# A nanobody against a phage ABA sandwich domain-containing protein

The nanobody covered a surface of the phage ABA sandwich domain-containing protein formed by two stretches of chain: the N-terminal loop with the helix that follows it, and a region of strands and loops farther along. Every effect on binding below was a computed judgment of a predicted interface; neither structures nor outcomes were measured.

Target sequence: MTEELVTLETAKLLKEKGFNERKYLIDVSTLNHCYKYLSVPPQSVAQKWLRETKNIHICVYNCACGYGYEISKADNGTHITSSVYEGPNDGGKWDVYEDALEAGLQEALKLI

Starting nanobody (VHH) sequence: QVQLVESGGGLVQAGGSLRLSCAASGRTSHILVMGWYRQAPGKQRELVAAINFLDGTDYGDFVKGRFTISRGNAKNTVYLQMNSLSVEDTAVYYCAALDLPSYRASGGETKPFAYWGQGTQVTVSS

Predicted complex (target, then binder):
Amino acid sequence: MTEELVTLETAKLLKEKGFNERKYLIDVSTLNHCYKYLSVPPQSVAQKWLRETKNIHICVYNCACGYGYEISKADNGTHITSSVYEGPNDGGKWDVYEDALEAGLQEALKLI
Amino acid sequence: QVQLVESGGGLVQAGGSLRLSCAASGRTSHILVMGWYRQAPGKQRELVAAINFLDGTDYGDFVKGRFTISRGNAKNTVYLQMNSLSVEDTAVYYCAALDLPSYRASGGETKPFAYWGQGTQVTVSS
Repeated sequence: MTEELVTLETAKLLKEKGFNERKYLIDVSTLNHCYKYLSVPPQSVAQKWLRETKNIHICVYNCACGYGYEISKADNGTHITSSVYEGPNDGGKWDVYEDALEAGLQEALKLI
Repeated sequence: QVQLVESGGGLVQAGGSLRLSCAASGRTSHILVMGWYRQAPGKQRELVAAINFLDGTDYGDFVKGRFTISRGNAKNTVYLQMNSLSVEDTAVYYCAALDLPSYRASGGETKPFAYWGQGTQVTVSS
């Protein structure tokens, strides 16, 4: 069983926000003669990095219409935002857990 | 799996212009590079243009500024704008892509690309 990687779009956001874990580097630059490396971690690693280094906790929740996410401060649980604000069904917009987590990761990265 | 569908080929007079499109579908969230190759009868397939997901571009030496690769708003579509066409540009043009799973399976090689379209014919008349 392998962990789901962040999307390349989320990897770009991670880099812009200071994620530099070398274990997950890929080389994307060989066609344009520049070194461009991008870290593409598992979703769980991005989640942990946000929690431990940016004080951002992401919770994926399930409800009748699908999965949603909530974002809070990692040190005290103070609510920041949730997919519940984006529409009906208690914010349950995604049929797949990892899709909700990906959306939560992208939203969290925009907050920092 | 990624599927690639080309469009926009056809017949054009020398000196004219043509725009090729390639749409990717399937598991597109990890496409590292998309690009265009061409193959004329009796010749080897050659790189025309490539664009990575950070918008870095590369061109074959024969392009000499005449062609431009770009990415559509949806990011899963690439275009090849071909200007100042000559008879020597007559070939089948193939869209190609490399994704992260295939890159890792090859041990980190960026070529050859893992997915290929069916090709679209470009014919330049004199």

Numbering runs sequentially along each chain and follows no antibody scheme. At the start, the binder's CDR1 lay against target Val6, Thr7 and Leu8. CDR2 met target Leu8, Lys12 and Leu38, while CDR3 reached target Ile26, Asp27, Thr30 and Val40. In each round, a script mutated the best design so far, called the template, and the variant was compared with it.

## CDR1 and CDR2 around the target helix

In round 1, per the model, F53R probably impaired recognition of the target severely. Binder Phe53 had rested against target Leu8 and Lys12 in the helix and Leu38 in a strand. With arginine, no reliable pose was obtained. A positive charge was presumably a poor match for two leucines and a lysine, and the template kept phenylalanine.

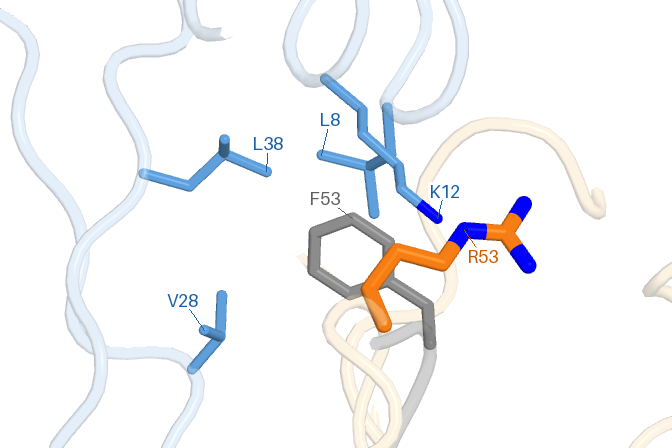
F53R beside target Leu8, Lys12, Val28 and Leu38, with the old side chain in gray, the new one in orange and target residues in blue. Throughout, dashed lines are the polar contacts of just the one model drawn; only those that persist from model to model count as bonds in the text.

The predicted binding verdict on T57Y in round 2 was steady. Binder Thr57 had only grazed target Asn32, and tyrosine found no lasting partner, although the neighboring binder Asp58 came to lie against Asn32. The position seemed too peripheral for a larger side chain to matter, and the mutation was not kept.

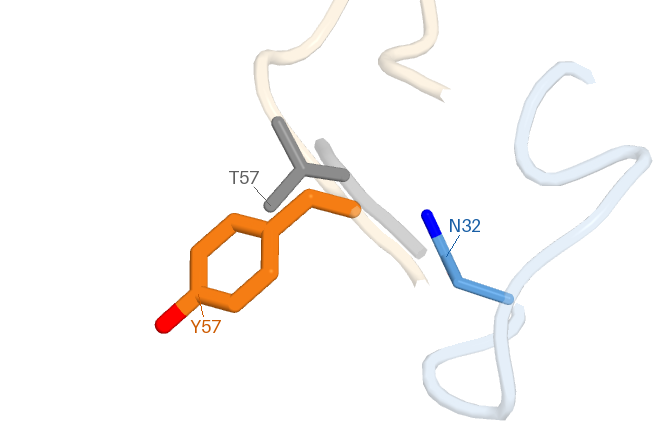
T57Y near target Asn32.

Owing to L32K in round 3, the modelled complex weakened. Binder Leu32 had touched target Leu8, whereas the lysine variant could not be placed with confidence. The likely cost was bringing a charge into a contact between two nonpolar side chains. The starting design remained the template.

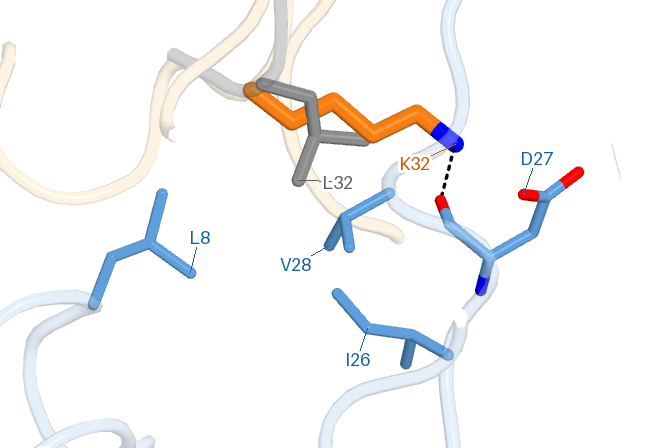
L32K with target Leu8, Ile26, Asp27 and Val28.

Round 4 assessed the H30W variant, whose predicted binding was stronger than the template's. Binder His30 had hydrogen-bonded to the backbone of target Val6 and leaned on Thr7 and Leu8. Tryptophan preserved that bond and lay over Val6 and Thr7. Its indole offers an NH donor on a broader ring, which may have covered the N-terminal loop better. H30W entered the template.

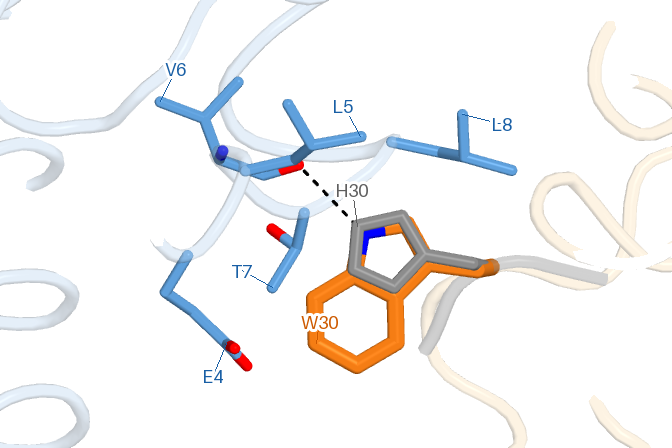
H30W alongside target Glu4, Leu5, Val6, Thr7 and Leu8.

The computed outcome of S29G in round 5 was a more stable complex. Glycine gave up the contact of binder Ser29 with target Thr7 but retained the main-chain hydrogen bond to the backbone of Leu8. Meanwhile, binder Trp30 reached target Glu4, and binder Leu32 reached target Val28 and Thr30. Removing the side chain perhaps let CDR1 settle more closely. The template now carried S29G and H30W.

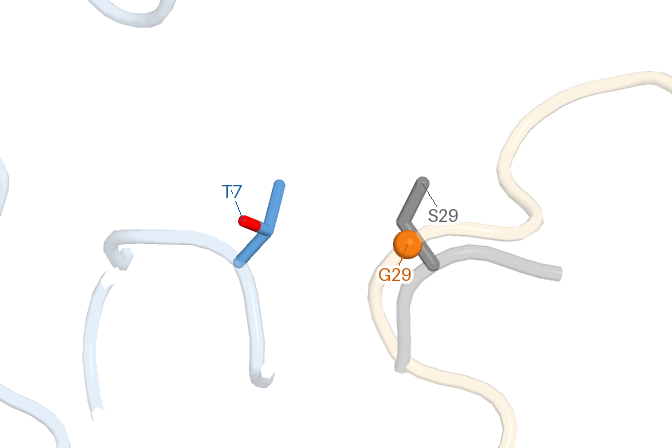
S29G next to target Thr7.

Bearing F53W in round 6, the binder was predicted to bind with about the same strength. In the current template, binder Phe53 touched target Leu8, Lys12, Val28 and Leu38; tryptophan held the nonpolar partners and let go of Lys12. The patch apparently had room for a larger ring without rewarding it, and Phe53 stayed.

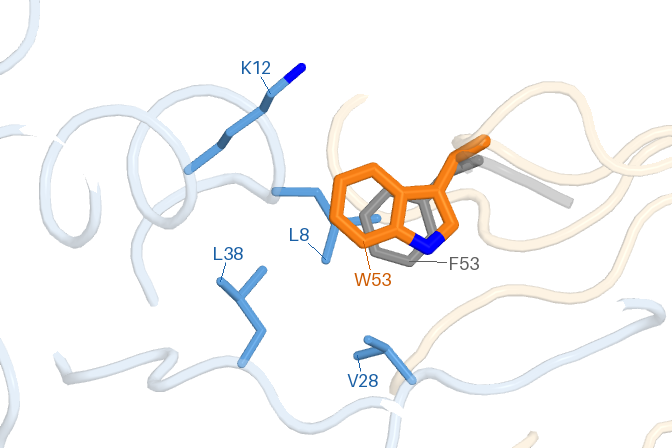
F53W among target Leu8, Lys12, Val28 and Leu38.

## CDR3 against the target strand

Round 7 tried L100Y, which, according to the model, probably impaired recognition greatly. Both leucine and tyrosine at this binder position contacted target Ile26, but other contacts disappeared: binder Leu32 with target Leu8, binder Tyr103 with target Thr30, and binder Arg104 with target Ile26. The longer, stiffer side chain may have been accommodated at the expense of the surrounding interface. Leu100 was retained.

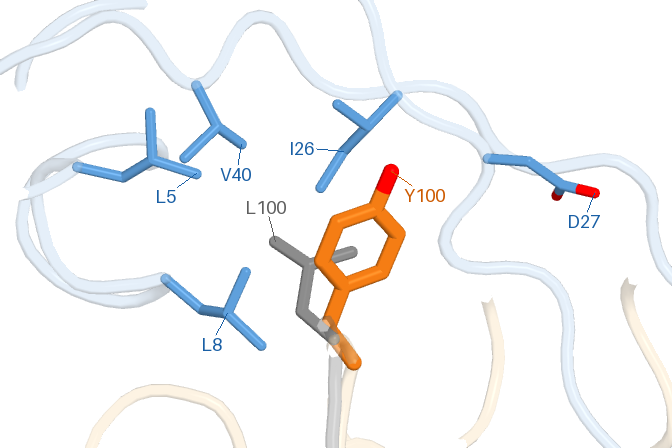
L100Y with target Leu5, Leu8, Ile26, Asp27 and Val40.

## The target loops around Glu4 and Thr30

For R27L and N52D together in round 8, the computed verdict was much worse binding. Binder Arg27 had formed a salt bridge with target Glu4, while binder Asn52 had hydrogen-bonded to the backbone of target Ser29 and touched Leu31. The double mutant had no trustworthy pose. Leucine cannot form a salt bridge, and aspartate lacks the amide donor of asparagine, so either mutation could have been responsible. Neither was kept.

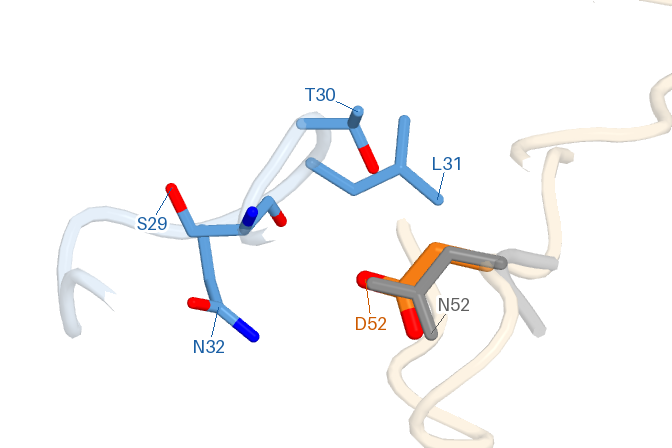
N52D, laid onto the earlier design's pose, with target Ser29, Thr30, Leu31 and Asn32.

With R27H alone in round 9, the predicted complex weakened sharply. Again the binder could not be positioned reliably once Arg27, the partner of target Glu4, was replaced. Histidine is shorter and mostly uncharged at neutral pH, so both replacements pointed to a need for a long, positive side chain. Losing arginine might also have accounted for round 8, leaving the effect of N52D unknown. The template was unchanged.

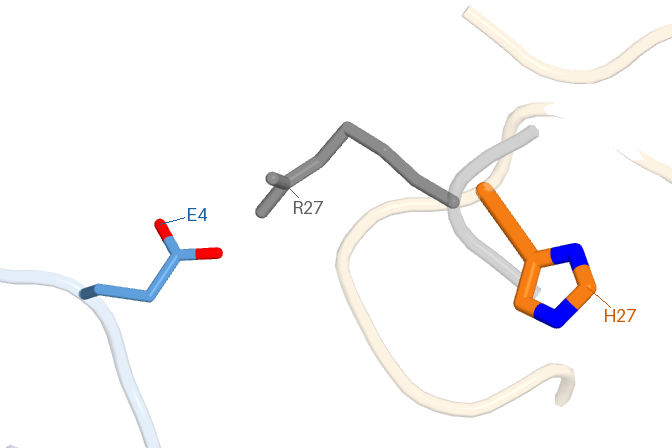
R27H, laid onto the earlier design's pose, with target Glu4.

The variant assessed in round 10 was Y103W, and its expected binding was on par with the template's. Binder Tyr103 had been resting on target Thr30, whereas tryptophan only brushed Ile26 and Asp27. Binder Asn52 gained a hydrogen bond to the backbone of target Leu31, and binder Leu54 met target Tyr35. However, binder Leu32 lost target Val28 and Thr30, and binder Val33 also lost Thr30. Gains and losses may have cancelled, and Tyr103 stayed.

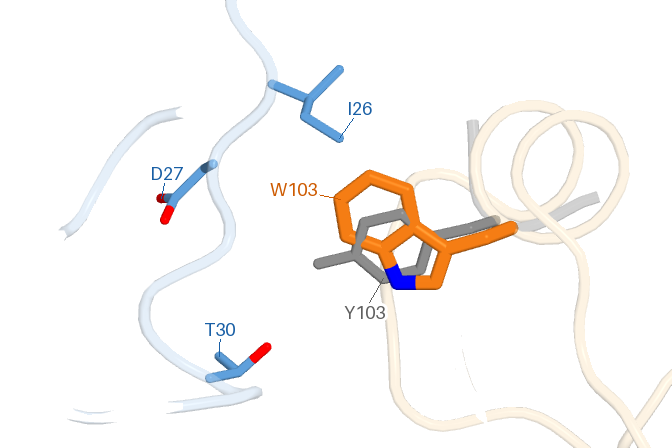
Y103W near target Ile26, Asp27 and Thr30.

## The target patch of Leu8, Val28 and Leu38

The outcome of L32D with L54Y in round 11 was a strongly destabilized complex in the prediction. Binder Leu32 had touched target Leu8, Val28 and Thr30, of which aspartate kept only Val28. Binder Tyr54 added target Val28 to the Lys36 contact that Leu54 had made. The pose shifted, separating binder Phe53 from target Val28 and Leu38, and binder Tyr103 from target Thr30. A charge at position 32 was a plausible cause, as in round 3, but the two mutations were not tested apart. Both were dropped.

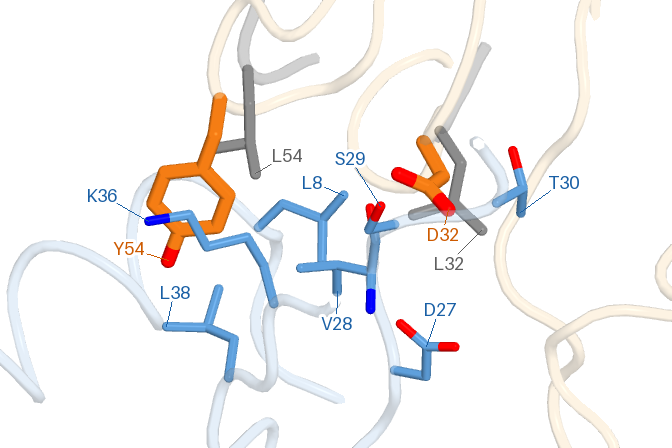
L32D and L54Y with target Leu8, Val28, Thr30, Lys36 and nearby residues.

Carrying F53Y and L54F in round 12, the binder showed essentially unchanged predicted affinity. Binder Tyr53 kept target Leu8 and hydrogen-bonded to the backbone of Glu9, but gave up Lys12, Val28 and Leu38. Binder Phe54 took over Val28 and Leu38 while holding Lys36. Elsewhere, binder Leu100 gained target Val40, and binder Val33 and Arg104 lost target Thr30 and Ile26, respectively. The two rings seemed to share out much the same surface, and the pair was not adopted.

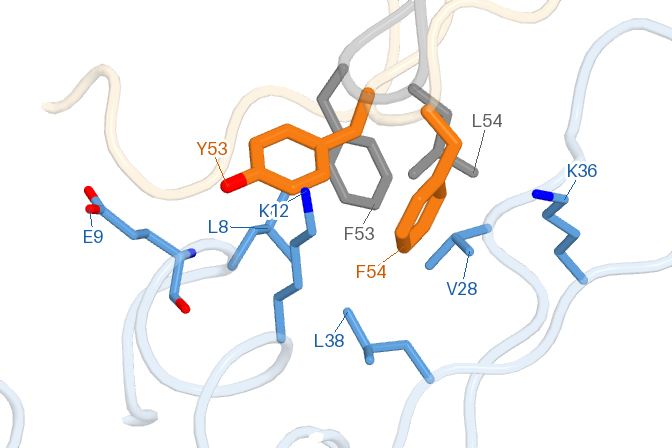
F53Y and L54F with target Leu8, Glu9, Lys12, Val28, Lys36 and Leu38.

Per the model, F53M in round 13 probably left recognition intact. Methionine reached the same target residues as binder Phe53: Leu8, Lys12, Val28 and Leu38. Together with the tryptophan and arginine results, this suggested that the position needed nonpolar bulk, which did not have to be aromatic. The template kept phenylalanine.

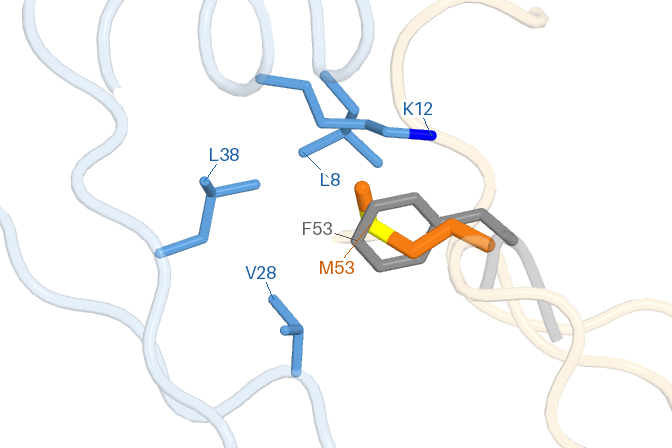
F53M among target Leu8, Lys12, Val28 and Leu38.

## CDR3 beside target Ile26 and Asp27

The modelled verdict on Y103G in round 14 was that binding worsened. Glycine made no persistent contact where binder Tyr103 had met target Thr30. Binder Leu32 and Val33 also lost Thr30, and binder Asn52 exchanged its packing against target Leu31 for Thr30. Since tryptophan had been tolerated with little direct contact, a large residue here may have helped by supporting the shape of CDR3, which glycine would loosen. The mutation was discarded.

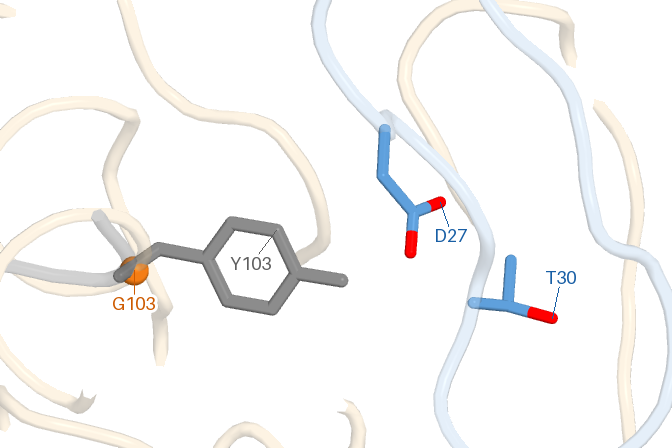
Y103G near target Asp27 and Thr30.

Owing to L100W in round 15, the complex was predicted to weaken. Tryptophan kept the contact of binder Leu100 with target Ile26 and added Leu5. Binder Tyr103 gained a hydrogen bond to target Asp27, while binder Arg104 lost Ile26. These contacts alone did not explain the decline, though the tyrosine result likewise suggested that big rings fitted poorly. Leucine again stayed.

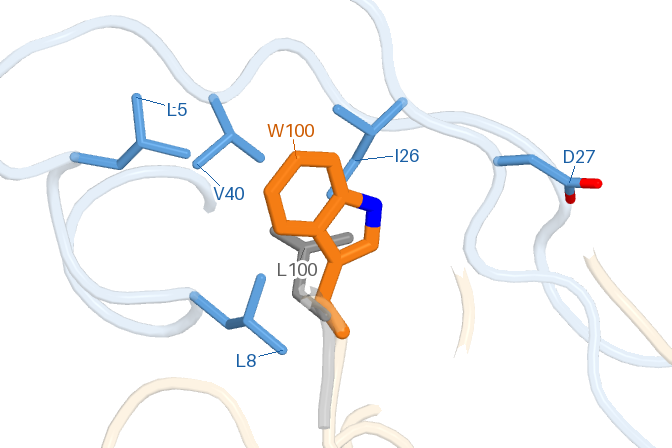
L100W with target Leu5, Leu8, Ile26, Asp27 and Val40.

## The target loop from Val28 to Lys36

Round 16 assessed V33L with L54F, and computed binding was stronger than the template's. Binder Val33 had touched target Thr30 and Leu31; leucine kept only Leu31. Binder Phe54 spread over target Lys12, Val28, Lys36 and Leu38, where Leu54 had reached only Lys36. Binder Leu47, in the framework, met target Leu31, and binder Asn52 gained contact with target Thr30 and a hydrogen bond to the Val28 backbone. Binder Leu32, Asn52 and Phe53 lost target Thr30, Leu31 and Val28, respectively.

The phenyl ring plausibly suited the aliphatic side chains and lysine stems around it. However, L54F had brought no gain alongside F53Y, and V33L was never tried alone, so the credit belonged to the pair. Both entered the template.

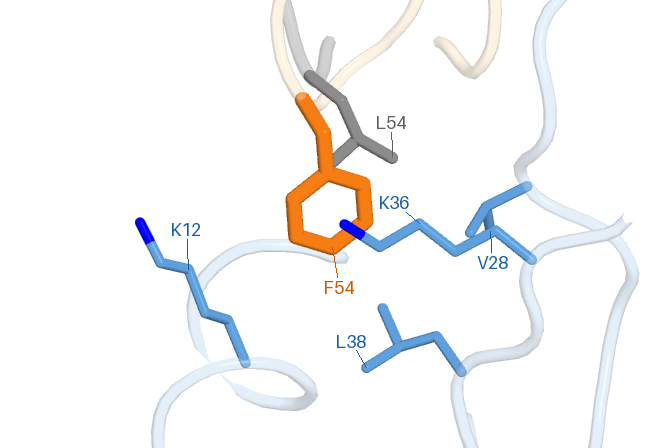
L54F with target Lys12, Val28, Lys36 and Leu38.

The predicted outcome of Y103F with K111V in round 17 was a complex of about the same stability. Binder Tyr103, by now against target Asp27, gave way to a phenylalanine against Ile26 and Val28. Binder Lys111 had made a salt bridge to target Asp27, a hydrogen bond to Ser29 and a contact with Leu31; valine sustained none of them. The pose moved, bringing binder Asn52 and Phe54 onto target Leu31 in place of binder Leu33 and Leu47. Phe54 also reached target Tyr35, while binder Trp30 lost a hydrogen bond to the backbone of target Leu5. New packing may have offset the lost polar contacts, and the pair was not kept.

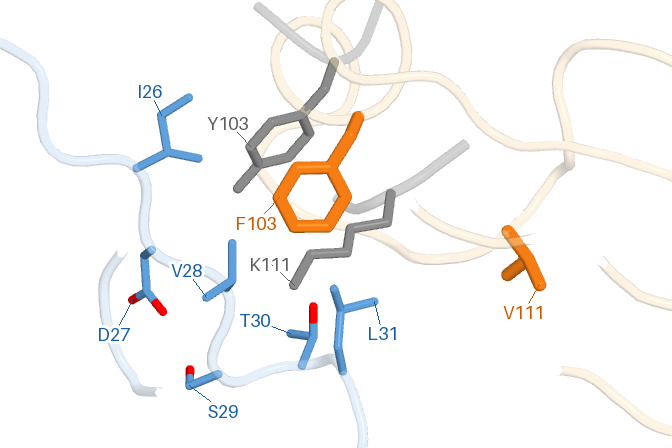
Y103F and K111V with target Ile26, Asp27, Val28, Ser29, Thr30 and Leu31.

## The interface as a whole

The highest-ranked design was the round 16 variant, carrying S29G, H30W, V33L and L54F. Its predicted binding was far better than that of the start, and its interface was modelled with confidence.

Final sequence: QVQLVESGGGLVQAGGSLRLSCAASGRTGWILLMGWYRQAPGKQRELVAAINFFDGTDYGDFVKGRFTISRGNAKNTVYLQMNSLSVEDTAVYYCAALDLPSYRASGGETKPFAYWGQGTQVTVSS

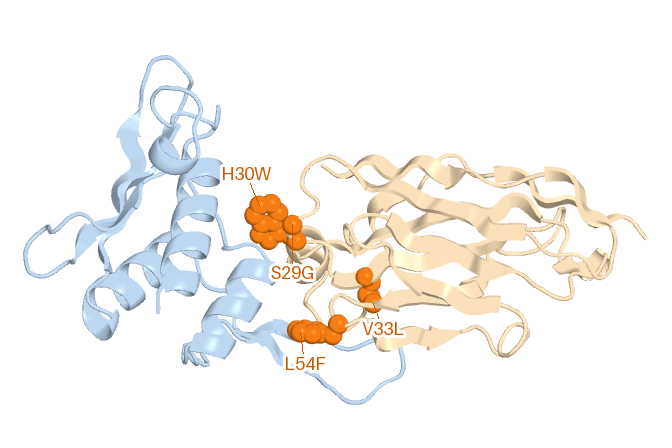
The whole final complex, with the target in pale blue, the binder in pale orange and side chains that differ from the start as orange spheres.

Along the target's N-terminal loop and helix, the predictions favored three CDR1 residues: Arg27 to pair with target Glu4, Gly29 to lie against the backbone of target Leu8, and Trp30 to cover the loop while hydrogen-bonding to its backbone.

On the nonpolar patch around target Leu8, Val28 and Leu38, they favored binder Leu32 and a sizeable hydrophobic residue at position 53, where phenylalanine, tryptophan and methionine fared alike. Binder Phe54 was favored together with Leu33, which met target Leu31. Binder Asn52 and Asp58 hydrogen-bonded to that same target loop, though neither was tested alone. In CDR3, the predictions preferred Leu100 against target Ile26 and an aromatic residue at position 103.

The changes to avoid in the binder, on these predictions, were replacing Arg27, placing a charge at position 32 or arginine at 53, putting a large ring at 100, and trimming 103 to glycine.